# Mutating a minibinder against a winged helix-turn-helix regulator

A tryptophan stands out on one helix of the target, a bacterial winged helix-turn-helix transcriptional regulator, with a hydrophobic groove on one side and an arginine-rich patch on the other. No laboratory measurement is involved: all structures and effects are computed predictions.

Target: MAVPEPKTSNGRVRETEDALDIGNMLTQTARAYRQAVNAEIAQNGVTIRQSQVLGWLQKNGNLSQIQLARLLRIKPATLSGVLERMERDGLILRVADRSDGRRKMIGLNQCGEELAEVVVECSVRARLIAEHGLSPVEIETLREFLKRIIKNLSDH

Starting binder, 65 residues in three helices: MSERDRLIMLALMQIQGGQYTPEQIERFASLMDAHRNGEISSAEFDRRLDAWMDEVDAEDERRRQ

Predicted structure:
């Protein structure tokens, strides 16, 4: 039976035996967090691309298809397929801009706005899962550590 | 800004997968508030939105270098 060493004496991880450094911990945490958010959204029958469209329209209001494609950083042809499905599913409205026939405005209808709210709730639920068992002080301390790490890594 | 608006912004940032920095999103939010509050016209909002997207593209290009 091995006697565990203190974590700070030689850098060894205690009984978990997970010795990932901070860089790998950040990478794995980001992956796990993204997966949790995606799982919450998928349980509601929404794809990630649909959730992105819903989010921008919820925040901004009506946007042109060109603006949306640019905001999502995807090709217009890719967005067109996403929007066709969303329109078929009754989530968005297309309004032709009569002053510019090339500018098609996209907006949420009531069902789309309701689904956008569900997506916000999914984001909140994922955060609560991630923070389970952490005190408010621990969460704030973690936030401050992450801010400092980001600052240290930014422009030099 | 309401708690609801804050939660919407946080969710948007998360769902975009880190494609935008917090500073970029905050500038977008300020632009939105100005339009919503009647401080700028819809035409001015469109122009500033396009400018914001150009700024983001330029900022991201510098970071990739």
């Amino acid at each position: 039976m091995a006697v565990p060493e203190p974590k700070t004496s030689n850098g060894r991880v205690r009984e978990t035996e997970d010795a990932l450094d901070i860089g790998n911990m950040l990478t794995q945490t980001a992956r796990a967090y993204r997966q949790a958010v995606n799982a919450e959204i998928a349980q509601n029958g929404v794809t990630i691309r649909q959730s992105q469209v819903l989010g921008w329209l919820q925040k901004n209001g009506n946007l042109s298809q060109i603006q949306l494609a640019r905001l999502l950083r995807i090709k217009p042809a890719t967005l067109s397929g996403v929007l066709e499905r969303m329109e078929r599913d009754g989530l968005i409205l297309r309004v032709a801009d009569r002053s510019d026939g090339r500018r098609k405005m996209i907006g949420l209808n009531q069902c789309g706005e309701e689904l956008a709210e569900v997506v916000v709730e999914c984001s909140v639920r994922a955060r609560l899962i991630a923070e389970h068992g952490l005190s408010p002080v621990e969460i704030e301390t973690l936030r401050e550590f992450l801010k400092r790490i980001i600052k240290n890594l930014s422009d030099h | 800004m309401s708690e609801r608006d804050r939660l919407i912004m946080l969710a948007l940032m998360q769902i975009q997968g880190g494609q935008y920095t917090p500073e970029q999103i905050e500038r977008f939010a300020s632009l939105m508030d100005a339009h919503r509050n009647g401080e700028i016209s819809s035409a001015e909002f469109d122009r500033r939105l396009d400018a914001w997207m150009d700024e983001v593209d330029a900022e991201d290009e510098r970071r990739r270098q």

Names such as W56, that tryptophan, denote target residues; binder residues are given by position. Each design is built on and compared with the working design, the best so far.

## 1. Positions 25 and 56

I to V at position 25 and V to L at position 56 alter residues that graze W56 and R73, respectively. Predicted stability is essentially unchanged, and neither is kept. Valine loses touch and leucine stays marginal, suggesting peripheral sites.

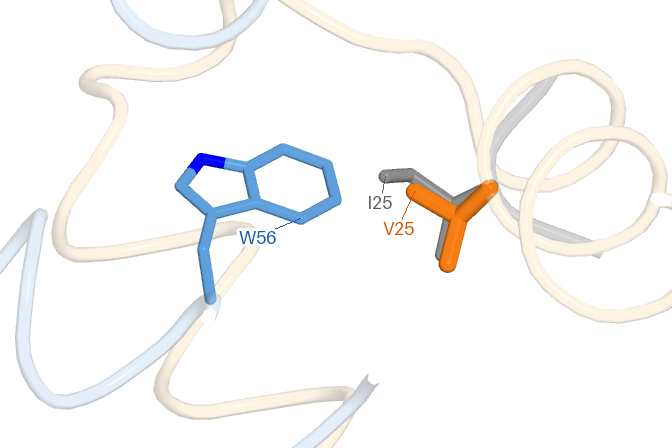
I to V at position 25 beside W56, with the old side chain gray, the new orange and target residues blue. The close-ups each come from a single predicted structure, whose polar contacts are dashed; a bond that most other predictions lack is treated as absent in the text.

## 2. Positions 8, 15, 19 and 32

I to S at positions 8 and 15 replaces packing against Q58 and K59, and against I41, S51, Q52 and V119, respectively. Q to E at position 19, near R73, and M to R at position 32, against N60, accompany them. The set is predicted to destabilize the complex. The serines give up most of that packing and arginine faces the like-charged K59; either could contribute.

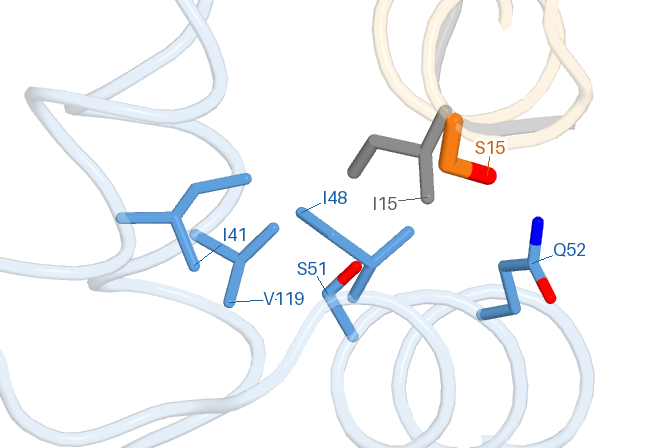
I to S at position 15, with I41, S51, Q52 and V119.

## 3. Positions 15 and 60

I to V at position 15 shortens the same groove residue, and D to N at position 60 neutralizes a salt-bridge partner of R73. Predicted to stabilize the complex, both enter the working design. Valine retains S51 and Q52, while asparagine makes no steady contact. A new salt bridge from position 50 to R70 may help, but the mutated residues' contacts do not explain the gain.

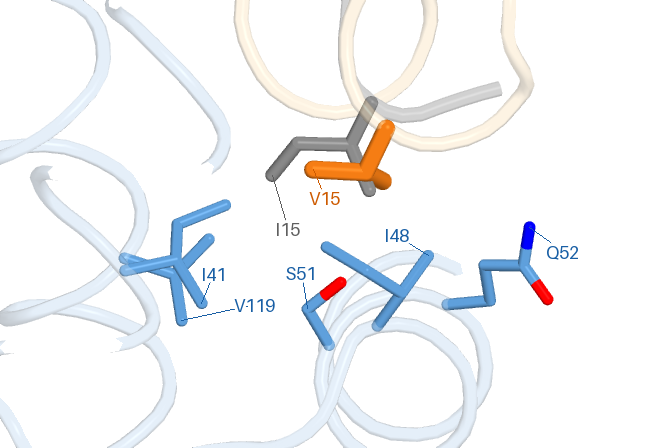
I to V at position 15, with I41, S51, Q52 and V119.

## 4. Positions 15 and 65

V to K at position 15, against S51 and Q52, joins Q to G at position 65, whose backbone hydrogen-bonds to H156. Strong destabilization is predicted, with no reliable binding mode. Burying a charge in the groove is the likelier cause.

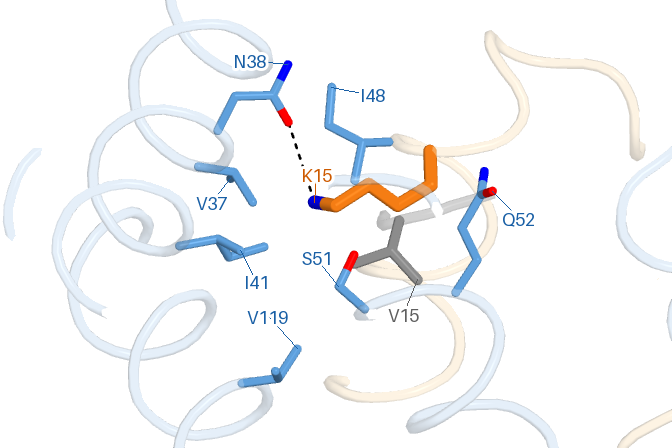
V to K at position 15, with V37, I41, S51 and Q52.

## 5. Positions 28 and 36

F to Y at position 28 adds a hydroxyl to a ring contacting W56, N60, L63 and L71. R to N at position 36 replaces a hydrogen-bond donor to the N60 backbone. The pair is predicted to stabilize the complex and is carried forward. Tyrosine packs against W56 and K59 and hydrogen-bonds to N60, while asparagine disengages. The hydroxyl may help, as may removing positive charge near K59.

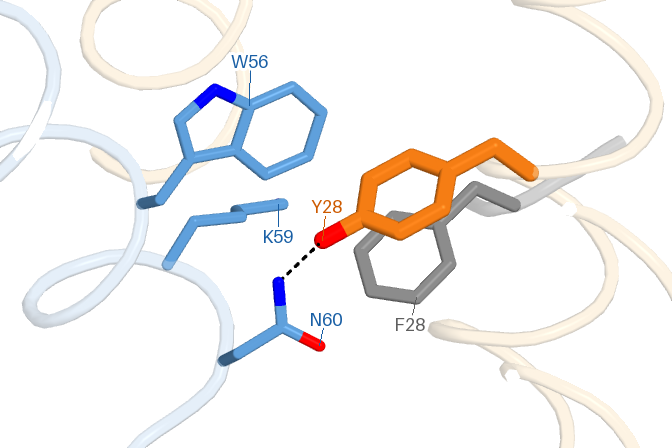
Overlay of F to Y at position 28, with W56, K59 and N60.

## 6. Positions 12 and 53

L to M at position 12 changes the residue covering G55, W56 and K59; M to N at position 53 changes one resting on Q67, R70 and L71. The complex is predicted to be destabilized. Methionine misses K59, and asparagine exchanges Q67 and L71 for a hydrogen bond to R73, probably a poor trade.

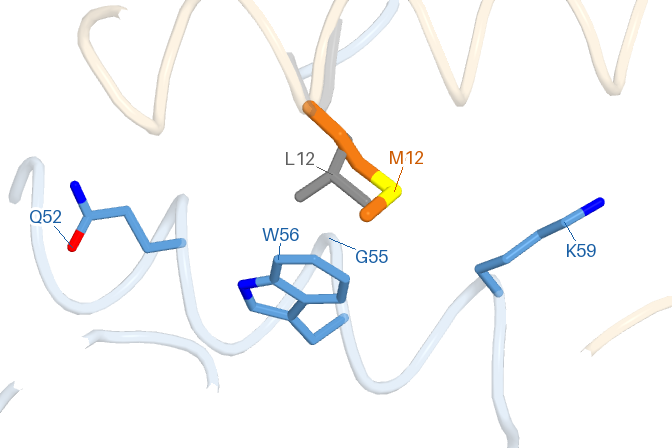
L to M at position 12, with G55, W56 and K59.

## 7. Positions 4 and 11

R to Q at position 4 removes the partner of E117 in a salt bridge, and A to E at position 11 enlarges a residue against V120. Together they are predicted to destabilize the complex greatly. Glutamine disengages, glutamate pairs with R127, and the binder shifts, losing packing along its first helix. Position 11 may lack room for glutamate.

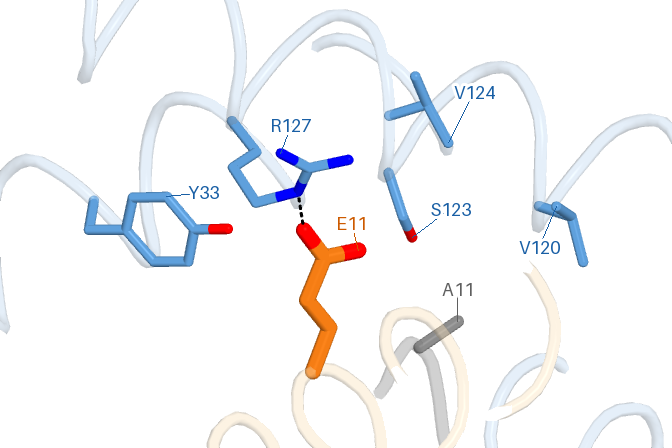
A to E at position 11, with V120 and R127.

## 8. Positions 15, 51, 52 and 60

V to I at position 15, against S51 and Q52, and N to D at position 60, near R73, restore starting residues. A to E at position 51, out of contact, and W to Y at position 52, brushing W56 and L71, are added. The prediction is a large destabilization. The reversions recover their original contacts, while neither other residue engages the target. The contacts leave so large a loss unexplained.

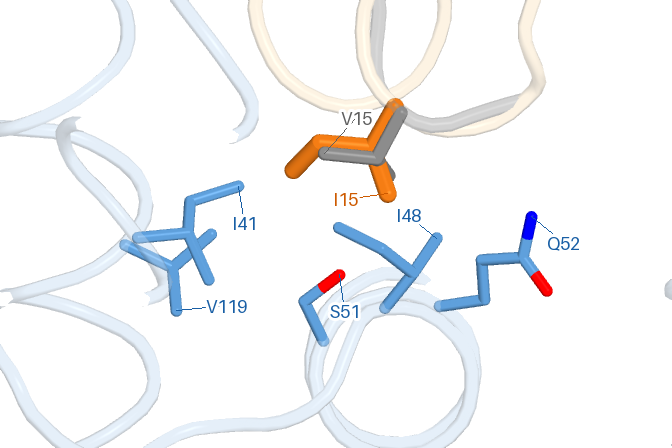
V to I at position 15, with I41, S51, Q52 and V119.

## 9. Positions 50 and 53

D to T at position 50 replaces a hydrogen-bond partner of Q67, and M to E at position 53 puts charge against Q67, R70 and L71. These are predicted to destabilize the complex severely. Threonine loses contact and glutamate holds only R70, through a salt bridge. As in design 6, a polar bond seems not to replace methionine's packing.

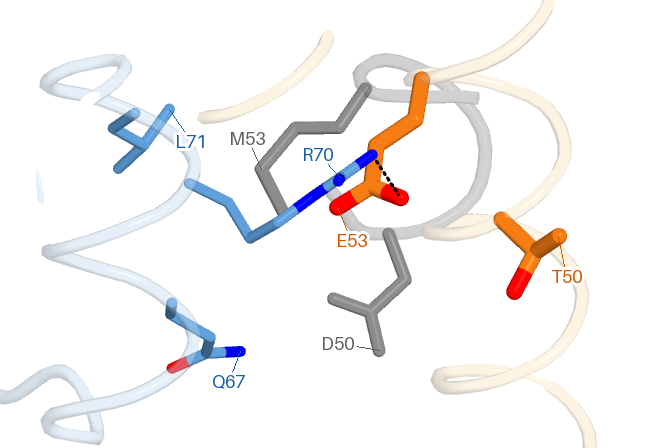
M to E at position 53 and D to T at position 50, with Q67, R70 and L71.

## 10. Positions 16 and 32

Q to R at position 16 changes a residue lying against Q52 and hydrogen-bonding to W56 and the L71 backbone. M to L at position 32 alters one against K59 and N60. Predicted destabilization is severe, leaving no dependable pose. Arginine may be too long for this enclosed site.

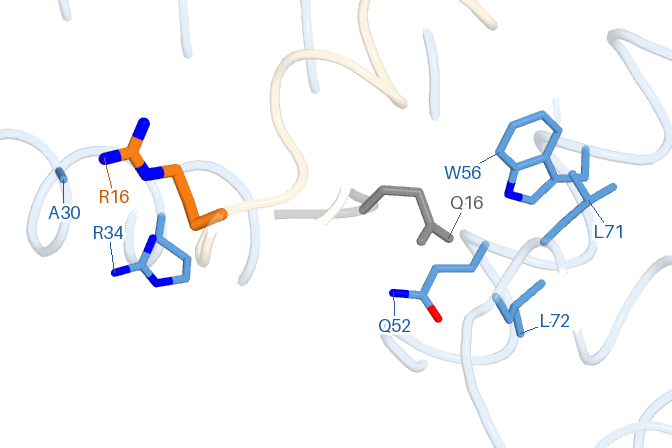
Overlay of Q to R at position 16, with Q52, W56 and L71.

## 11. Positions 12, 15, 16 and 57

L to A at position 12, V to L at position 15 and Q to Y at position 16 remodel the surface facing S51 through K59. D to Y at position 57 replaces a salt-bridge partner of R70 and R73. The complex is predicted to be greatly destabilized, and its arrangement is uncertain. A cavity, crowding or lost charge pairing could each be responsible.

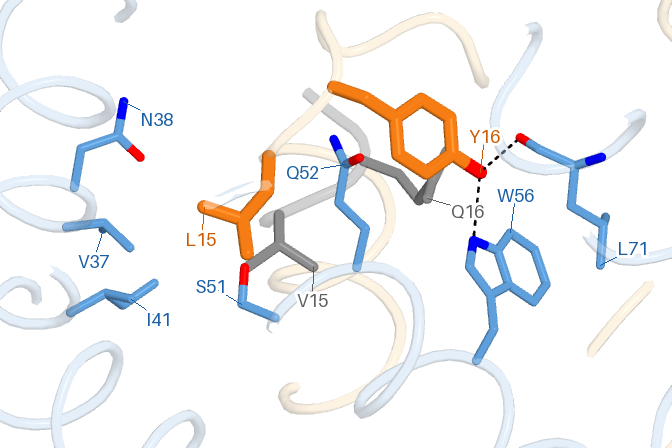
Q to Y at position 16 and V to L at position 15, with S51, Q52 and W56.

## 12. Positions 7 and 8

L to I at position 7 and I to Q at position 8 modify packing against V124 and against Q58 and K59, respectively. The predicted effect is neutral, and the working design stands. Isoleucine only skims V124 and glutamine keeps Q58; a new salt bridge from position 5 to K59 may compensate.

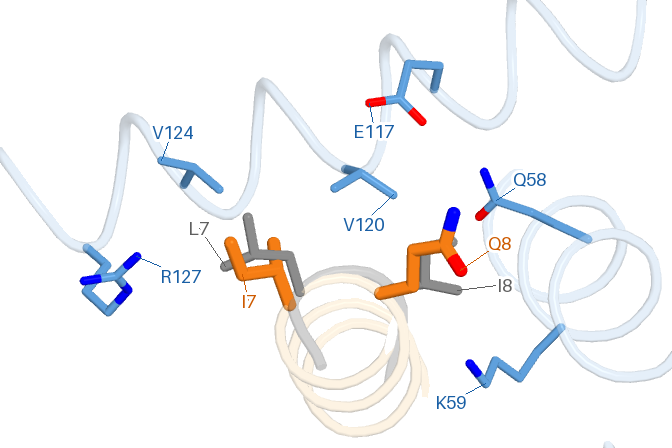
I to Q at position 8 and L to I at position 7, with Q58, K59 and V124.

## 13. Positions 13 and 28

M to K at position 13 and Y to R at position 28 change two residues lying against W56, the latter also contacting K59 and N60. They are predicted to destabilize the complex sharply, with no trustworthy pose. Positive charges near K59 probably substitute poorly for nonpolar cover of the tryptophan.

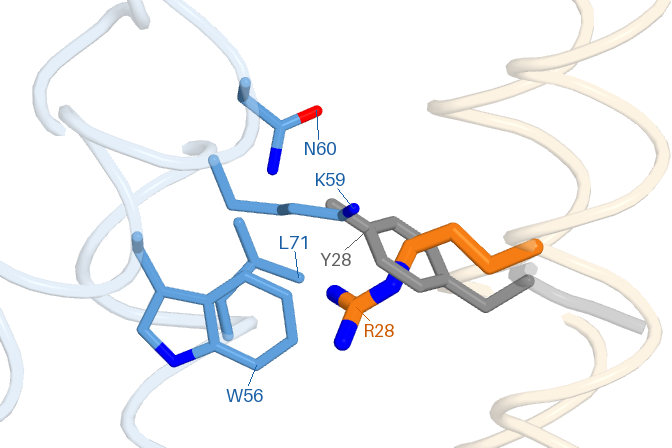
Overlay of Y to R at position 28, with W56, K59 and N60.

## 14. Positions 4 and 12

R to Q at position 4, opposite E117, now comes with L to V at position 12, over G55, W56 and K59. A large destabilization is predicted. The salt bridge disappears and valine falls short of K59. Design 7 shares the glutamine, which implicates the lost bridge without isolating it.

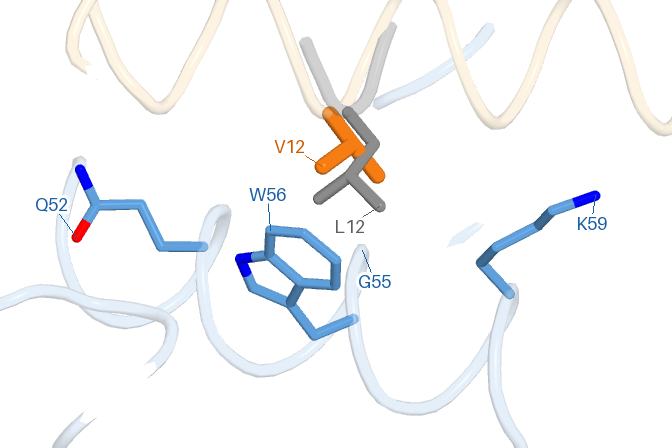
L to V at position 12, with G55, W56 and K59.

## 15. Positions 12, 14, 15 and 49

L to I at position 12 and V to I at position 15 vary the packing on S51 through K59. Q to D at position 14, against Y33 and V37, and L to F at position 49, skimming N60, L63 and Q67, complete the set. Predicted stability hardly moves, so none is retained. Position 12 keeps its partners, position 15 adds V119, aspartate hydrogen-bonds to Y33 and S123, and phenylalanine covers Q67 and L71. Losses at Q67 from positions 50 and 53 may offset these gains.

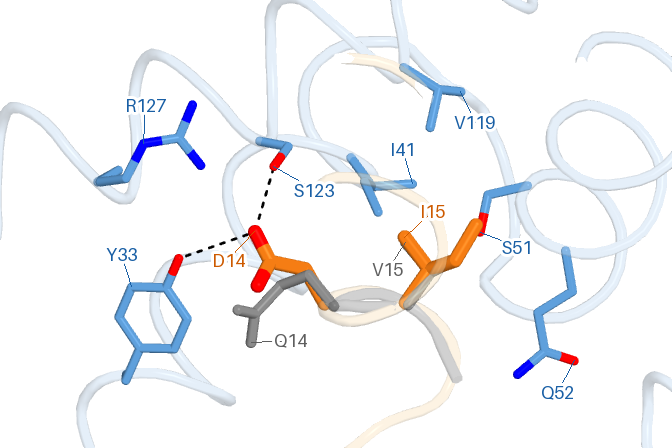
V to I at position 15 and Q to D at position 14, with Y33, Q52, V119 and S123.

## 16. Positions 14, 32, 45 and 55

Q to D at position 14, against Y33 and V37, recurs with M to S at position 32, against K59 and N60. F to L at position 45, grazing N60, and E to A at position 55, out of contact, join them. The combination is predicted to stabilize the complex and becomes the working design. Aspartate again bonds to Y33 and S123, the other three contribute little contact, and position 52 settles onto W56. Those bonds plausibly help, although design 15 has them without a net gain.

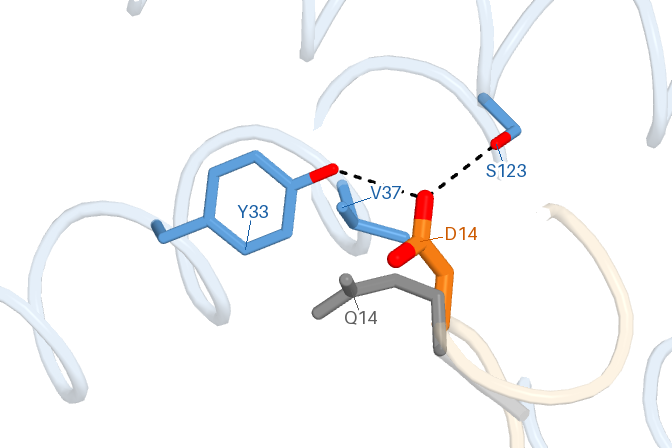
Q to D at position 14, with Y33, V37 and S123.

## 17. Positions 8, 20, 45 and 46

I to F at position 8 enlarges the residue against Q58 and K59. Y to W at position 20 replaces a ring contacting W56 and R73 and hydrogen-bonding to the L71 backbone. L to Q at position 45, near N60, and D to N at position 46, bonded to Q67 and R103, are included. The result is predicted to destabilize the complex. Phenylalanine reaches A116, E117 and V120, and both amides bond to N60, but tryptophan keeps only W56. Losing the bonds to L71, Q67 and R103 probably outweighs the additions.

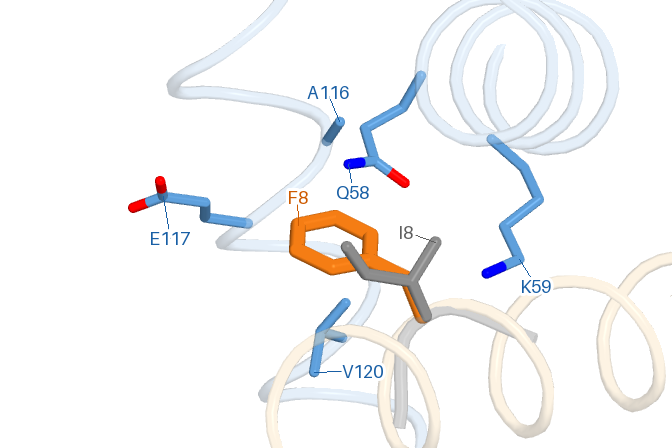
I to F at position 8, with Q58, K59, A116, E117 and V120.

## What the predictions favor

Design 16 is the best overall. It carries the mutations of designs 3, 5 and 16, and its confidently modelled complex is predicted to be far more stable than the starting one.

Final binder: MSERDRLIMLALMDVQGGQYTPEQIERYASLSDAHNNGEISSAELDRRLDAWMDAVDAENERRRQ

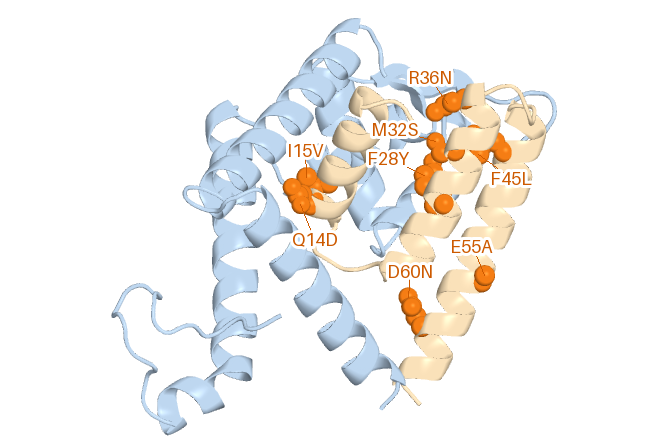
The final complex, target pale blue and binder pale orange, with side chains differing from the start as orange spheres.

Because mutations come in groups, individual preferences are inferences. The predictions favor surrounding W56 with leucine or isoleucine at position 12, methionine at 13 and tyrosines at 20 and 28. Along the first helix, they favor arginine at 4 opposite E117, a small residue at 11, aspartate at 14 for Y33 and S123, valine or isoleucine at 15, and glutamine at 16. On the third helix, methionine at 53 supplies packing while aspartates at 46, 50, 54 and 57 meet Q67 and the arginines R70, R73 and R103.

They disfavor charge at position 15, bulk at 11 or 16, shortening position 12, added positive charge around W56 and K59, and trading nonpolar packing for an isolated salt bridge.